# Substitutions in a minibinder against an alphaproteobacterial heme-binding protein

The target is a heme-binding protein from Alphaproteobacteria.

Target sequence: MRNLIMALLCLTAAPAHAEGFALRDLAAVAASAGTALGFGFVSRAAPERLTLICTTCEGAPMVDLLLGRQTDGTEERVRAGRTSMAQLEAICRERSPDCRLSGLSVAPAVGWATTYGVGSSAGATAIILRGGDLLTIRALAGSREAAARQVEILARTVAPRIVGR

Starting binder sequence: MSELEKIAFELADEIKELNKKYLEGKITEKEVLEKAEEIYEKYVKKAEELGLDAEKVLKIFRRIFEFYVIQGDDVDPDEYYWLLLVGFKKL

Backbone model:
Amino acid sequence: MRNLIMALLCLTAAPAHAEGFALRDLAAVAASAGTALGFGFVSRAAPERLTLICTTCEGAPMVDLLLGRQTDGTEERVRAGRTSMAQLEAICRERSPDCRLSGLSVAPAVGWATTYGVGSSAGATAIILRGGDLLTIRALAGSREAAARQVEILARTVAPRIVGR
Amino acid sequence: MSELEKIAFELADEIKELNKKYLEGKITEKEVLEKAEEIYEKYVKKAEELGLDAEKVLKIFRRIFEFYVIQGDDVDPDEYYWLLLVGFKKL
Repeated sequence: MRNLIMALLCLTAAPAHAEGFALRDLAAVAASAGTALGFGFVSRAAPERLTLICTTCEGAPMVDLLLGRQTDGTEERVRAGRTSMAQLEAICRERSPDCRLSGLSVAPAVGWATTYGVGSSAGATAIILRGGDLLTIRALAGSREAAARQVEILARTVAPRIVGR
Repeated sequence: MSELEKIAFELADEIKELNKKYLEGKITEKEVLEKAEEIYEKYVKKAEELGLDAEKVLKIFRRIFEFYVIQGDDVDPDEYYWLLLVGFKKL
């Protein structure tokens, strides 16, 4: 009985940080995401995907958040500094030659954001990783600056609830 | 969300699933185009039965589908125009 109690305590004391994100149901952040993006945004929510659109805003901007998994070692290499922001930018530029990349402050997660042109529109993407959990924030807007702003807003205001401490 | 937006998302989801089957080799190009026409007709009719502007539904759908294509969401960018052109011909 004492060994079972010790084993249970050890199992319950296992680092929760290895489990990744604190929140895995994006419906829980739909209202706050809409408020953060501003008037006119409406949402469609599912546990793994939250989509927001403003059809009445200039450029009819659209943003989503996606929950997934990424366990290919990228998170570990980025956290350790073995994959640099320049290397990640080079990968993005293979797909979109005008891609620009910057790091994100999303501790304890690691993350970065990109912007790129899409026809006459622009896109932005944030990638946020913790413990094998992946949060992707994507925006399509009338300009690179607008798409980047929408991704930055959600990365600053919503991602912390998802990532946790 | 308005009824226009709900119908447009439903249409976009069905076209995305159809395109995914095509990319996976489960249906032919002829089959994807025939099925796309059926799906577009269904949603144009649904919009009209609800008294909605079908042209507005298709414009919102185009925006959603562009988002799916651009973000690599199981839609091939090279097939993007083809699927949209089929939809707009029904207007």

All structures and outcomes here are computed rather than measured, with each substitution's effect inferred from a predicted interface.

## Phe9 to Leu

Changing binder Phe9 to Leu, in helix 1, lowers predicted affinity. The phenyl ring lies against target Arg44, Thr51, Ile53 and Met62, whereas the variant cannot be placed reliably. The starting design may depend on the larger side chain to cover this strand surface. It remains the parent, the design on which the next variant is built.

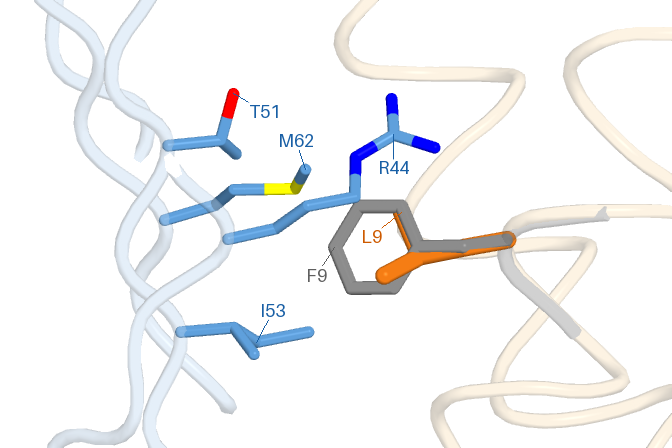
Phe9 to Leu, overlaid on the earlier pose near target Arg44, Thr51, Ile53 and Met62, with the old side chain gray, the new one orange and target residues blue. These views use one predicted model apiece and draw its polar contacts as dashes; the text follows the consensus of the predictions, so the two can differ.

## Lys16 to Glu, Asp73 to Gln, Asp74 to Gly

With Lys16 to Glu, Asp73 to Gln and Asp74 to Gly, predicted affinity is much higher. In helix 1, Glu16 replaces a like-charge encounter with target Arg49 by a salt bridge, while Gln73 in helix 3 gives up its predecessor's bridge to that arginine. The backbone of loop residue Gly74 hydrogen-bonds to target Arg95, and the binder shifts. Charge matching plausibly helps, although no substitution is isolated. This variant becomes the parent.

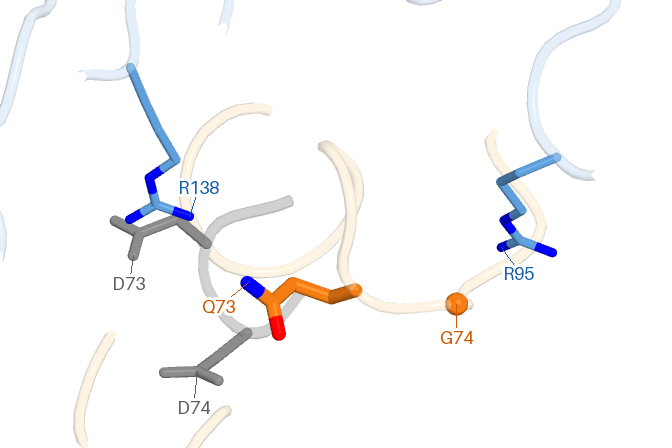
Asp73 to Gln and Asp74 to Gly near target Arg95 and Arg138, with the old binder overlaid on the new pose.

## Asp13 to Gly, Arg63 to Gln, Glu66 to Asn

Combining Asp13 to Gly, Arg63 to Gln and Glu66 to Asn is predicted to be deleterious. Helix 1 loses its salt bridge to target Arg44. In helix 3, Arg63 hydrogen-bonds to target Ser121 and the backbone of Gly59 and Ala60, but the shorter Gln only rests against target Met62. Glu66 has little contact to lose, so the missing polar bonds are the likelier cause. The parent stays.

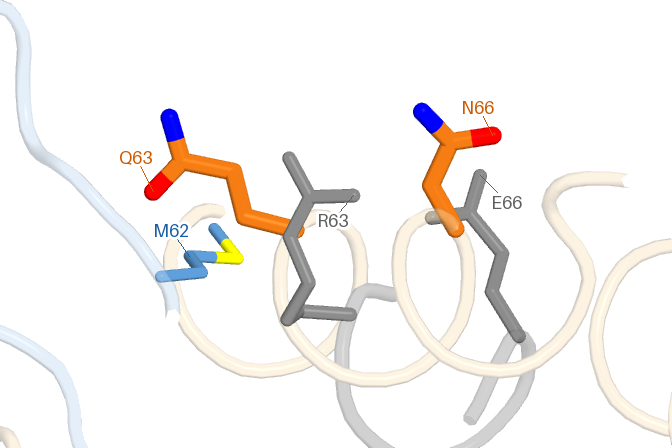
Arg63 to Gln and Glu66 to Asn near target Met62, with the old binder overlaid on the new pose.

## Gln71 to Met

Gln71 to Met, in helix 3, is expected to enhance affinity. Glutamine hydrogen-bonds to target Tyr116 and the Ala139 backbone; methionine instead packs against target Tyr116, Arg138 and Leu140. A flexible nonpolar chain apparently suits this patch better than an amide, which is costly to strip of water. Met71 is carried forward.

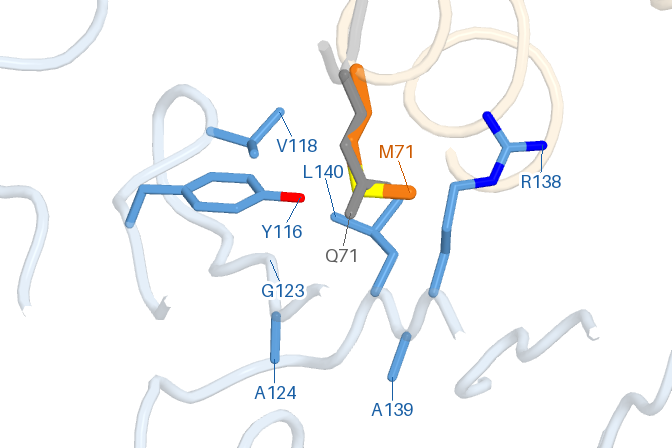
Gln71 to Met among target Tyr116, Arg138, Ala139 and Leu140.

## Glu16 to Lys, Phe67 to Tyr, Leu91 to Phe

Predicted affinity falls sharply with Glu16 to Lys, Phe67 to Tyr and Leu91 to Phe. Lys16 trades a salt bridge for a positive charge near target Arg44 and Arg49. Tyr67, in helix 3, gains backbone hydrogen bonds to target Asp64 and Arg138 but loses packing on Val63 and Ala139. The binder's terminal residue 91 makes no lasting contact either way. Repulsion and altered ring packing may both contribute, and the parent is retained.

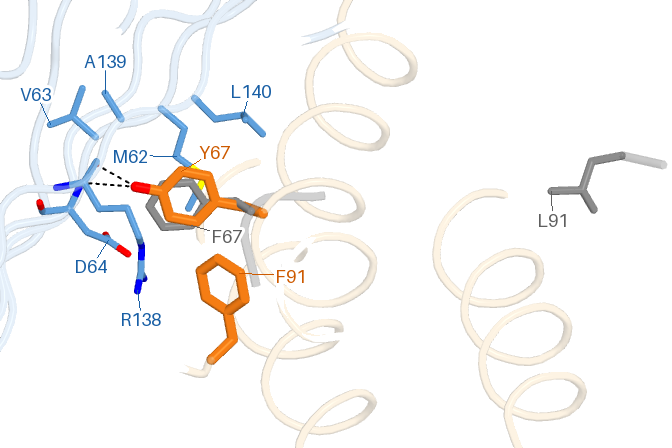
Phe67 to Tyr and Leu91 to Phe, with target Met62, Asp64, Arg138 and Leu140.

## Ala8 to Phe, Asp13 to Trp, Ile64 to Val

Ala8 to Phe, Asp13 to Trp and Ile64 to Val together are expected to reduce affinity. From helix 1, Phe8 reaches target Ile53 and Met62, while Trp13 spreads across target Arg44, Ala45, Ala46 and Arg49 and hydrogen-bonds to Thr51. However, the salt bridge to target Arg44 disappears, Val64 in helix 3 scarcely reaches target Met62, and the binder moves. The added bulk seemingly fails to repay these losses, so the parent stands.

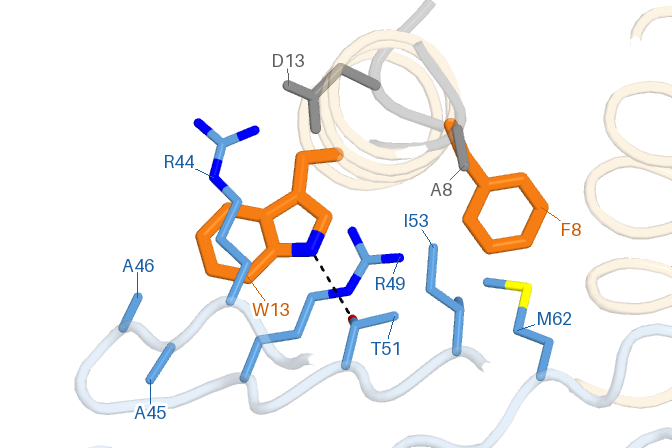
Asp13 to Trp and Ala8 to Phe beside target Arg44, Arg49, Ile53 and Met62.

## Glu16 to Met, Ile70 to Met, Gly72 to Ala

The variant with Glu16 to Met, Ile70 to Met and Gly72 to Ala has much lower predicted affinity. Uncharged Met16 cannot pair with target Arg49, and Phe9 slips off target Val42 and Ser43. In helix 3, residue 70 still meets target Val118 and residue 72 still grazes target Arg138. This points tentatively to the lost salt bridge. The parent is unchanged.

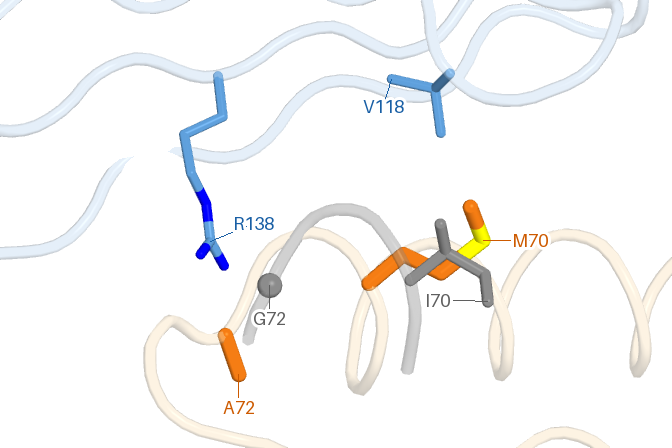
Ile70 to Met and Gly72 to Ala near target Val118 and Arg138.

## Arg63 to Lys, Tyr68 to His, Gly74 to Leu

Arg63 to Lys, Tyr68 to His and Gly74 to Leu are jointly predicted to be strongly deleterious. Lysine keeps the charge and the bond to target Ser121 but, lacking arginine's branched guanidinium, loses the bonds to the target's Gly59–Ala60 loop. His68 in helix 3 preserves packing on target Met62, while Leu74 loses the backbone bond to target Arg95. Either polar loss could matter, and the variant is set aside.

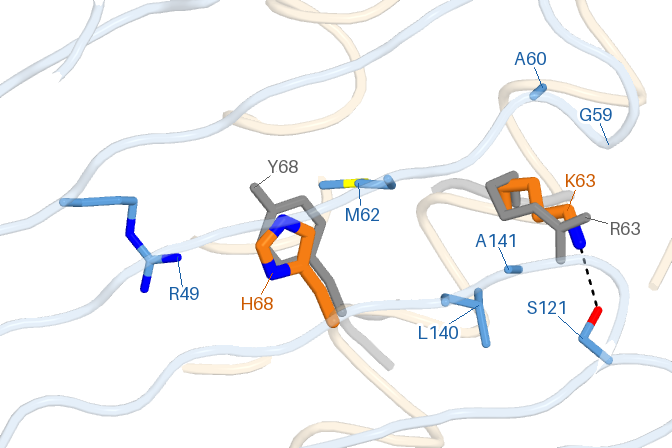
Arg63 to Lys and Tyr68 to His with target Gly59, Ala60, Met62 and Ser121.

## Asp13 to Glu

Asp13 to Glu is predicted to be neutral. The binder shifts, but the longer acid still forms a salt bridge with target Arg44, suggesting that charge matters more than exact reach. The parent keeps Asp13.

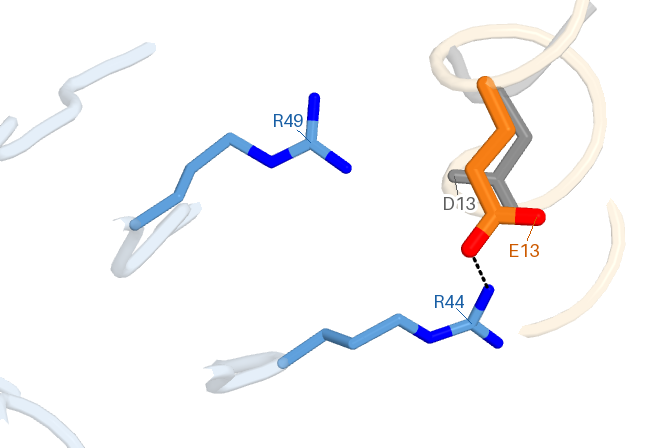
Asp13 to Glu beside target Arg44 and Arg49.

## Arg63 to Trp

Replacing Arg63 with Trp is expected to reduce affinity greatly. The indole packs against target Gly59, Ala60, Ser121, Leu140 and Ala141 in a shifted pose, but makes none of arginine's hydrogen bonds. This lone substitution suggests that the site needs well-placed donors more than bulk. Arg63 stays.

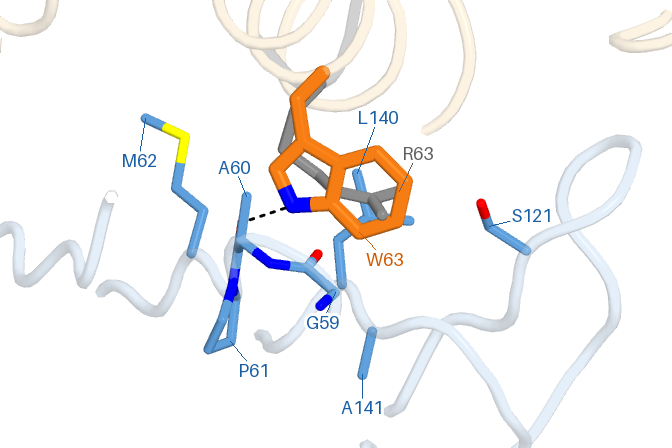
Arg63 to Trp among target Gly59, Ala60, Ser121 and Leu140.

## Phe9 to Arg, Phe67 to Trp, Gly74 to Asp

Predicted affinity is far lower with Phe9 to Arg, Phe67 to Trp and Gly74 to Asp. No reliable pose emerges, so the new contacts are unknown. In the parent, Phe9 lies against target Arg44 and Ile53, Phe67 sits between target Met62 and Leu140, and Gly74 bonds to target Arg95. Added positive charge or an oversized ring could disrupt this fit. The parent is kept.

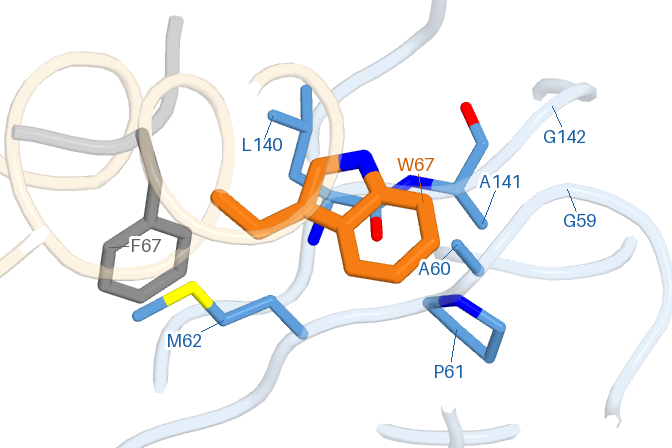
Phe67 to Trp, overlaid on the earlier pose near target Ala60, Met62 and Leu140.

## Glu5 to Ser, Phe9 to Lys, Asp13 to Asn

Making Glu5 to Ser, Phe9 to Lys and Asp13 to Asn, all in helix 1, is predicted to be highly deleterious. The binder repositions and all three residues disengage, losing packing around target Val42 and Ile53 and the salt bridge to target Arg44. A less hydrophobic, more positive helix face probably suits this arginine-bearing surface poorly. None is adopted.

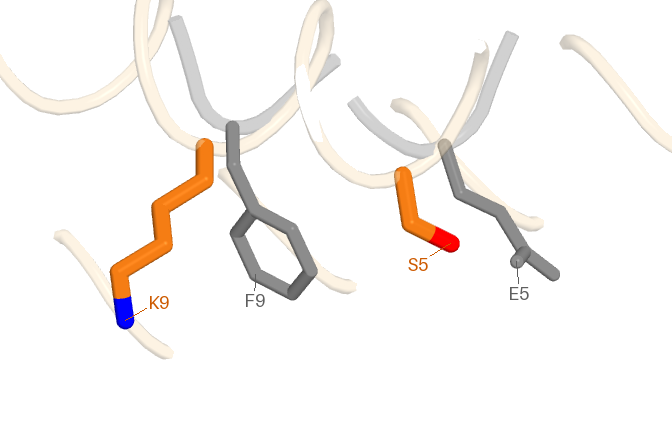
Phe9 to Lys and Glu5 to Ser, with the old binder overlaid on the new pose and no target residue close enough to draw.

## Glu5 to Phe, Met71 to Phe, Tyr81 to Ile

Glu5 to Phe, Met71 to Phe and Tyr81 to Ile lower predicted affinity substantially. Phe5 extends its packing from target Val42 to Ile53 and Thr55, and Phe71 adds target Ala139. Yet Phe9 loses target Ile53, Phe67 loses target Arg138, and Ile81 in helix 4 abandons tyrosine's contacts with target Gly119 and Ser120. The new rings may displace their neighbors. The parent remains.

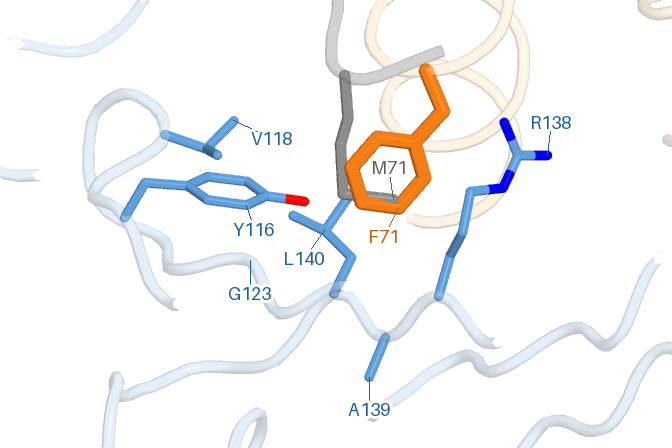
Met71 to Phe beside target Tyr116, Arg138, Ala139 and Leu140.

## Leu4 to Asn, Met71 to Phe, Gln73 to Phe

A large drop in affinity is expected from Leu4 to Asn, Met71 to Phe and Gln73 to Phe. Polar Asn4, in helix 1, loses leucine's packing on target Thr55. Phe71 gains a backbone bond to target Arg138 but leaves target Leu140, and Phe73 finds no stable partner. Both Phe71 variants fare poorly, hinting that a rigid ring fits less well than methionine, though neither isolates it. The parent is retained.

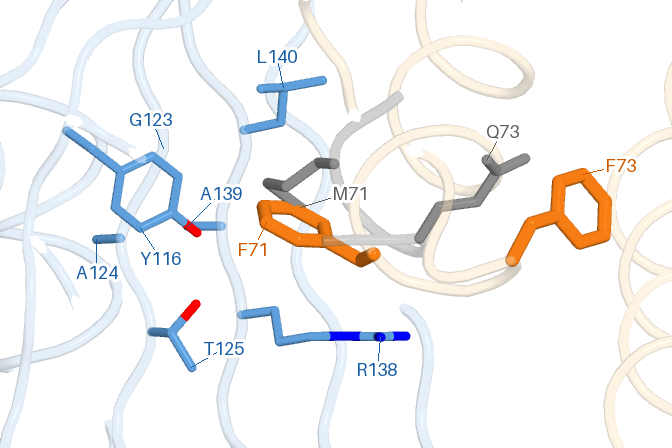
Met71 to Phe and Gln73 to Phe, with target Tyr116, Arg138 and Leu140.

## Leu4 to Phe, Phe9 to Leu, Gln73 to Asn

Leu4 to Phe, Phe9 to Leu and Gln73 to Asn together raise predicted affinity. Phe4 packs on target Thr55, while Leu9 keeps target Val42, Ser43, Arg44 and Ile53 but releases Thr51, which now hydrogen-bonds to binder Tyr68. Asp13 and Glu16 gain packing against their arginine partners, and Asn73 makes no lasting contact. Leu9 alone was predicted to be deleterious in the starting design, so its effect appears to depend on its surroundings. This variant becomes the parent.

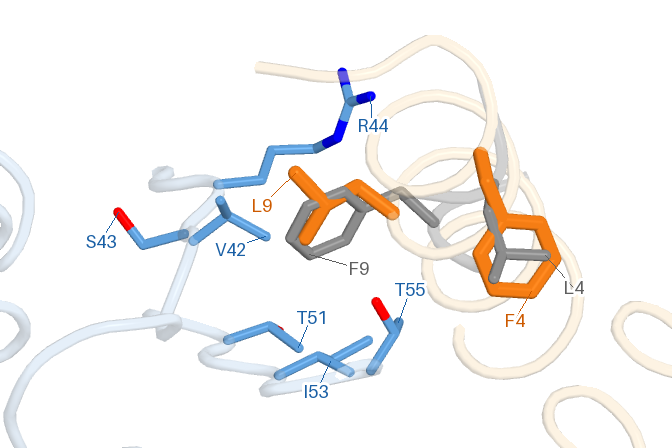
Phe9 to Leu and Leu4 to Phe along target Val42, Arg44, Ile53 and Thr55.

## Glu17 to Trp

Glu17 to Trp leaves predicted affinity essentially unchanged. Neither side chain at this helix 1 position engages the target steadily, which probably explains why so large a substitution is tolerated. Glu17 is kept.

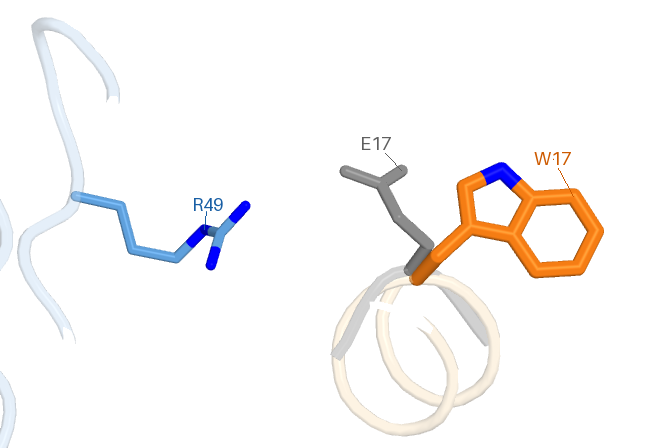
Glu17 to Trp, with target Arg49.

## Val75 to Gly

Val75 to Gly is expected to have little effect on affinity. This binder loop position has no persistent target contact with either residue, so removing its side chain seems to cost nothing at the interface. The parent keeps Val75.

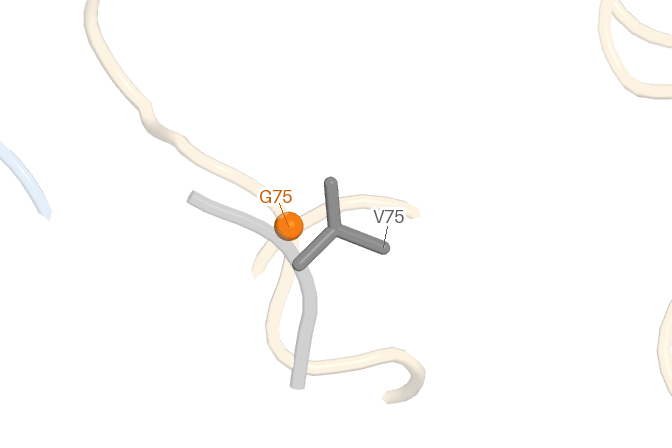
Val75 to Gly, with no target residue close enough to draw.

## Ile60 to Phe, Asn73 to Gly, Val75 to Gly

Predicted affinity is lower with Ile60 to Phe, Asn73 to Gly and Val75 to Gly. In helix 3, Phe60 keeps target Thr55 and adds target Ile53 and Ala60, while both glycines merely brush target Arg95. The contacts do not explain the decline. Since Gly75 alone is predicted to be neutral, the other substitutions or the combination are likelier causes. The parent stands.

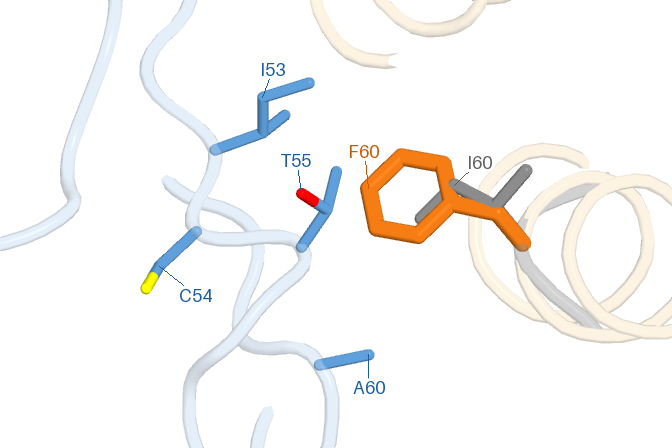
Ile60 to Phe beside target Ile53, Thr55 and Ala60.

## What the predictions favor

The best design carries Leu4 to Phe, Phe9 to Leu, Lys16 to Glu, Gln71 to Met, Asp73 to Asn and Asp74 to Gly. Its interface is modelled confidently, and its predicted affinity is much higher than that of the starting design.

Final binder sequence: MSEFEKIALELADEIEELNKKYLEGKITEKEVLEKAEEIYEKYVKKAEELGLDAEKVLKIFRRIFEFYVIMGNGVDPDEYYWLLLVGFKKL

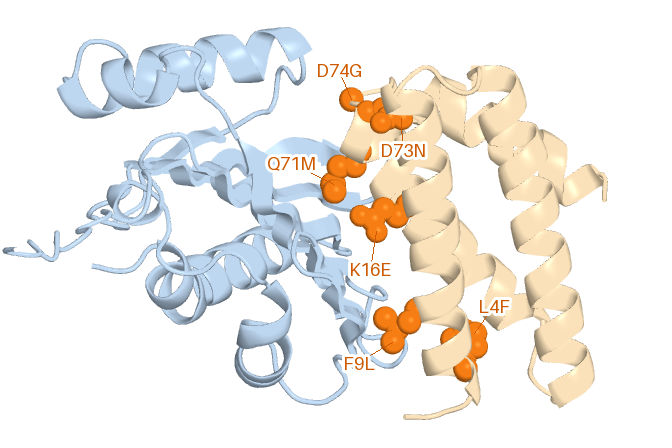
The final complex, with the target pale blue, the binder pale orange and side chains that differ from the start as orange spheres.

On binder helix 1, the predictions favor hydrophobic residues at position 4, against target Thr55, and at position 9, against target Val42, Arg44 and Ile53. They also favor acids facing the target's arginines: Asp or Glu at 13 for Arg44, and Glu at 16 for Arg49.

On helix 3, they favor Arg63 for hydrogen bonds to the target's Gly59–Ala60 loop and Ser121, Phe67 between target Met62 and Leu140, and flexible, nonpolar Met71 against target Tyr116 and Leu140. Binder positions 17 and 75 tolerate the substitutions tried.

The predictions argue against positive charge at binder positions 9 and 16, removing the acids or replacing Arg63, although much of this evidence comes from combined substitutions. They also discourage adding aromatic bulk at the expense of an existing salt bridge or hydrogen bond.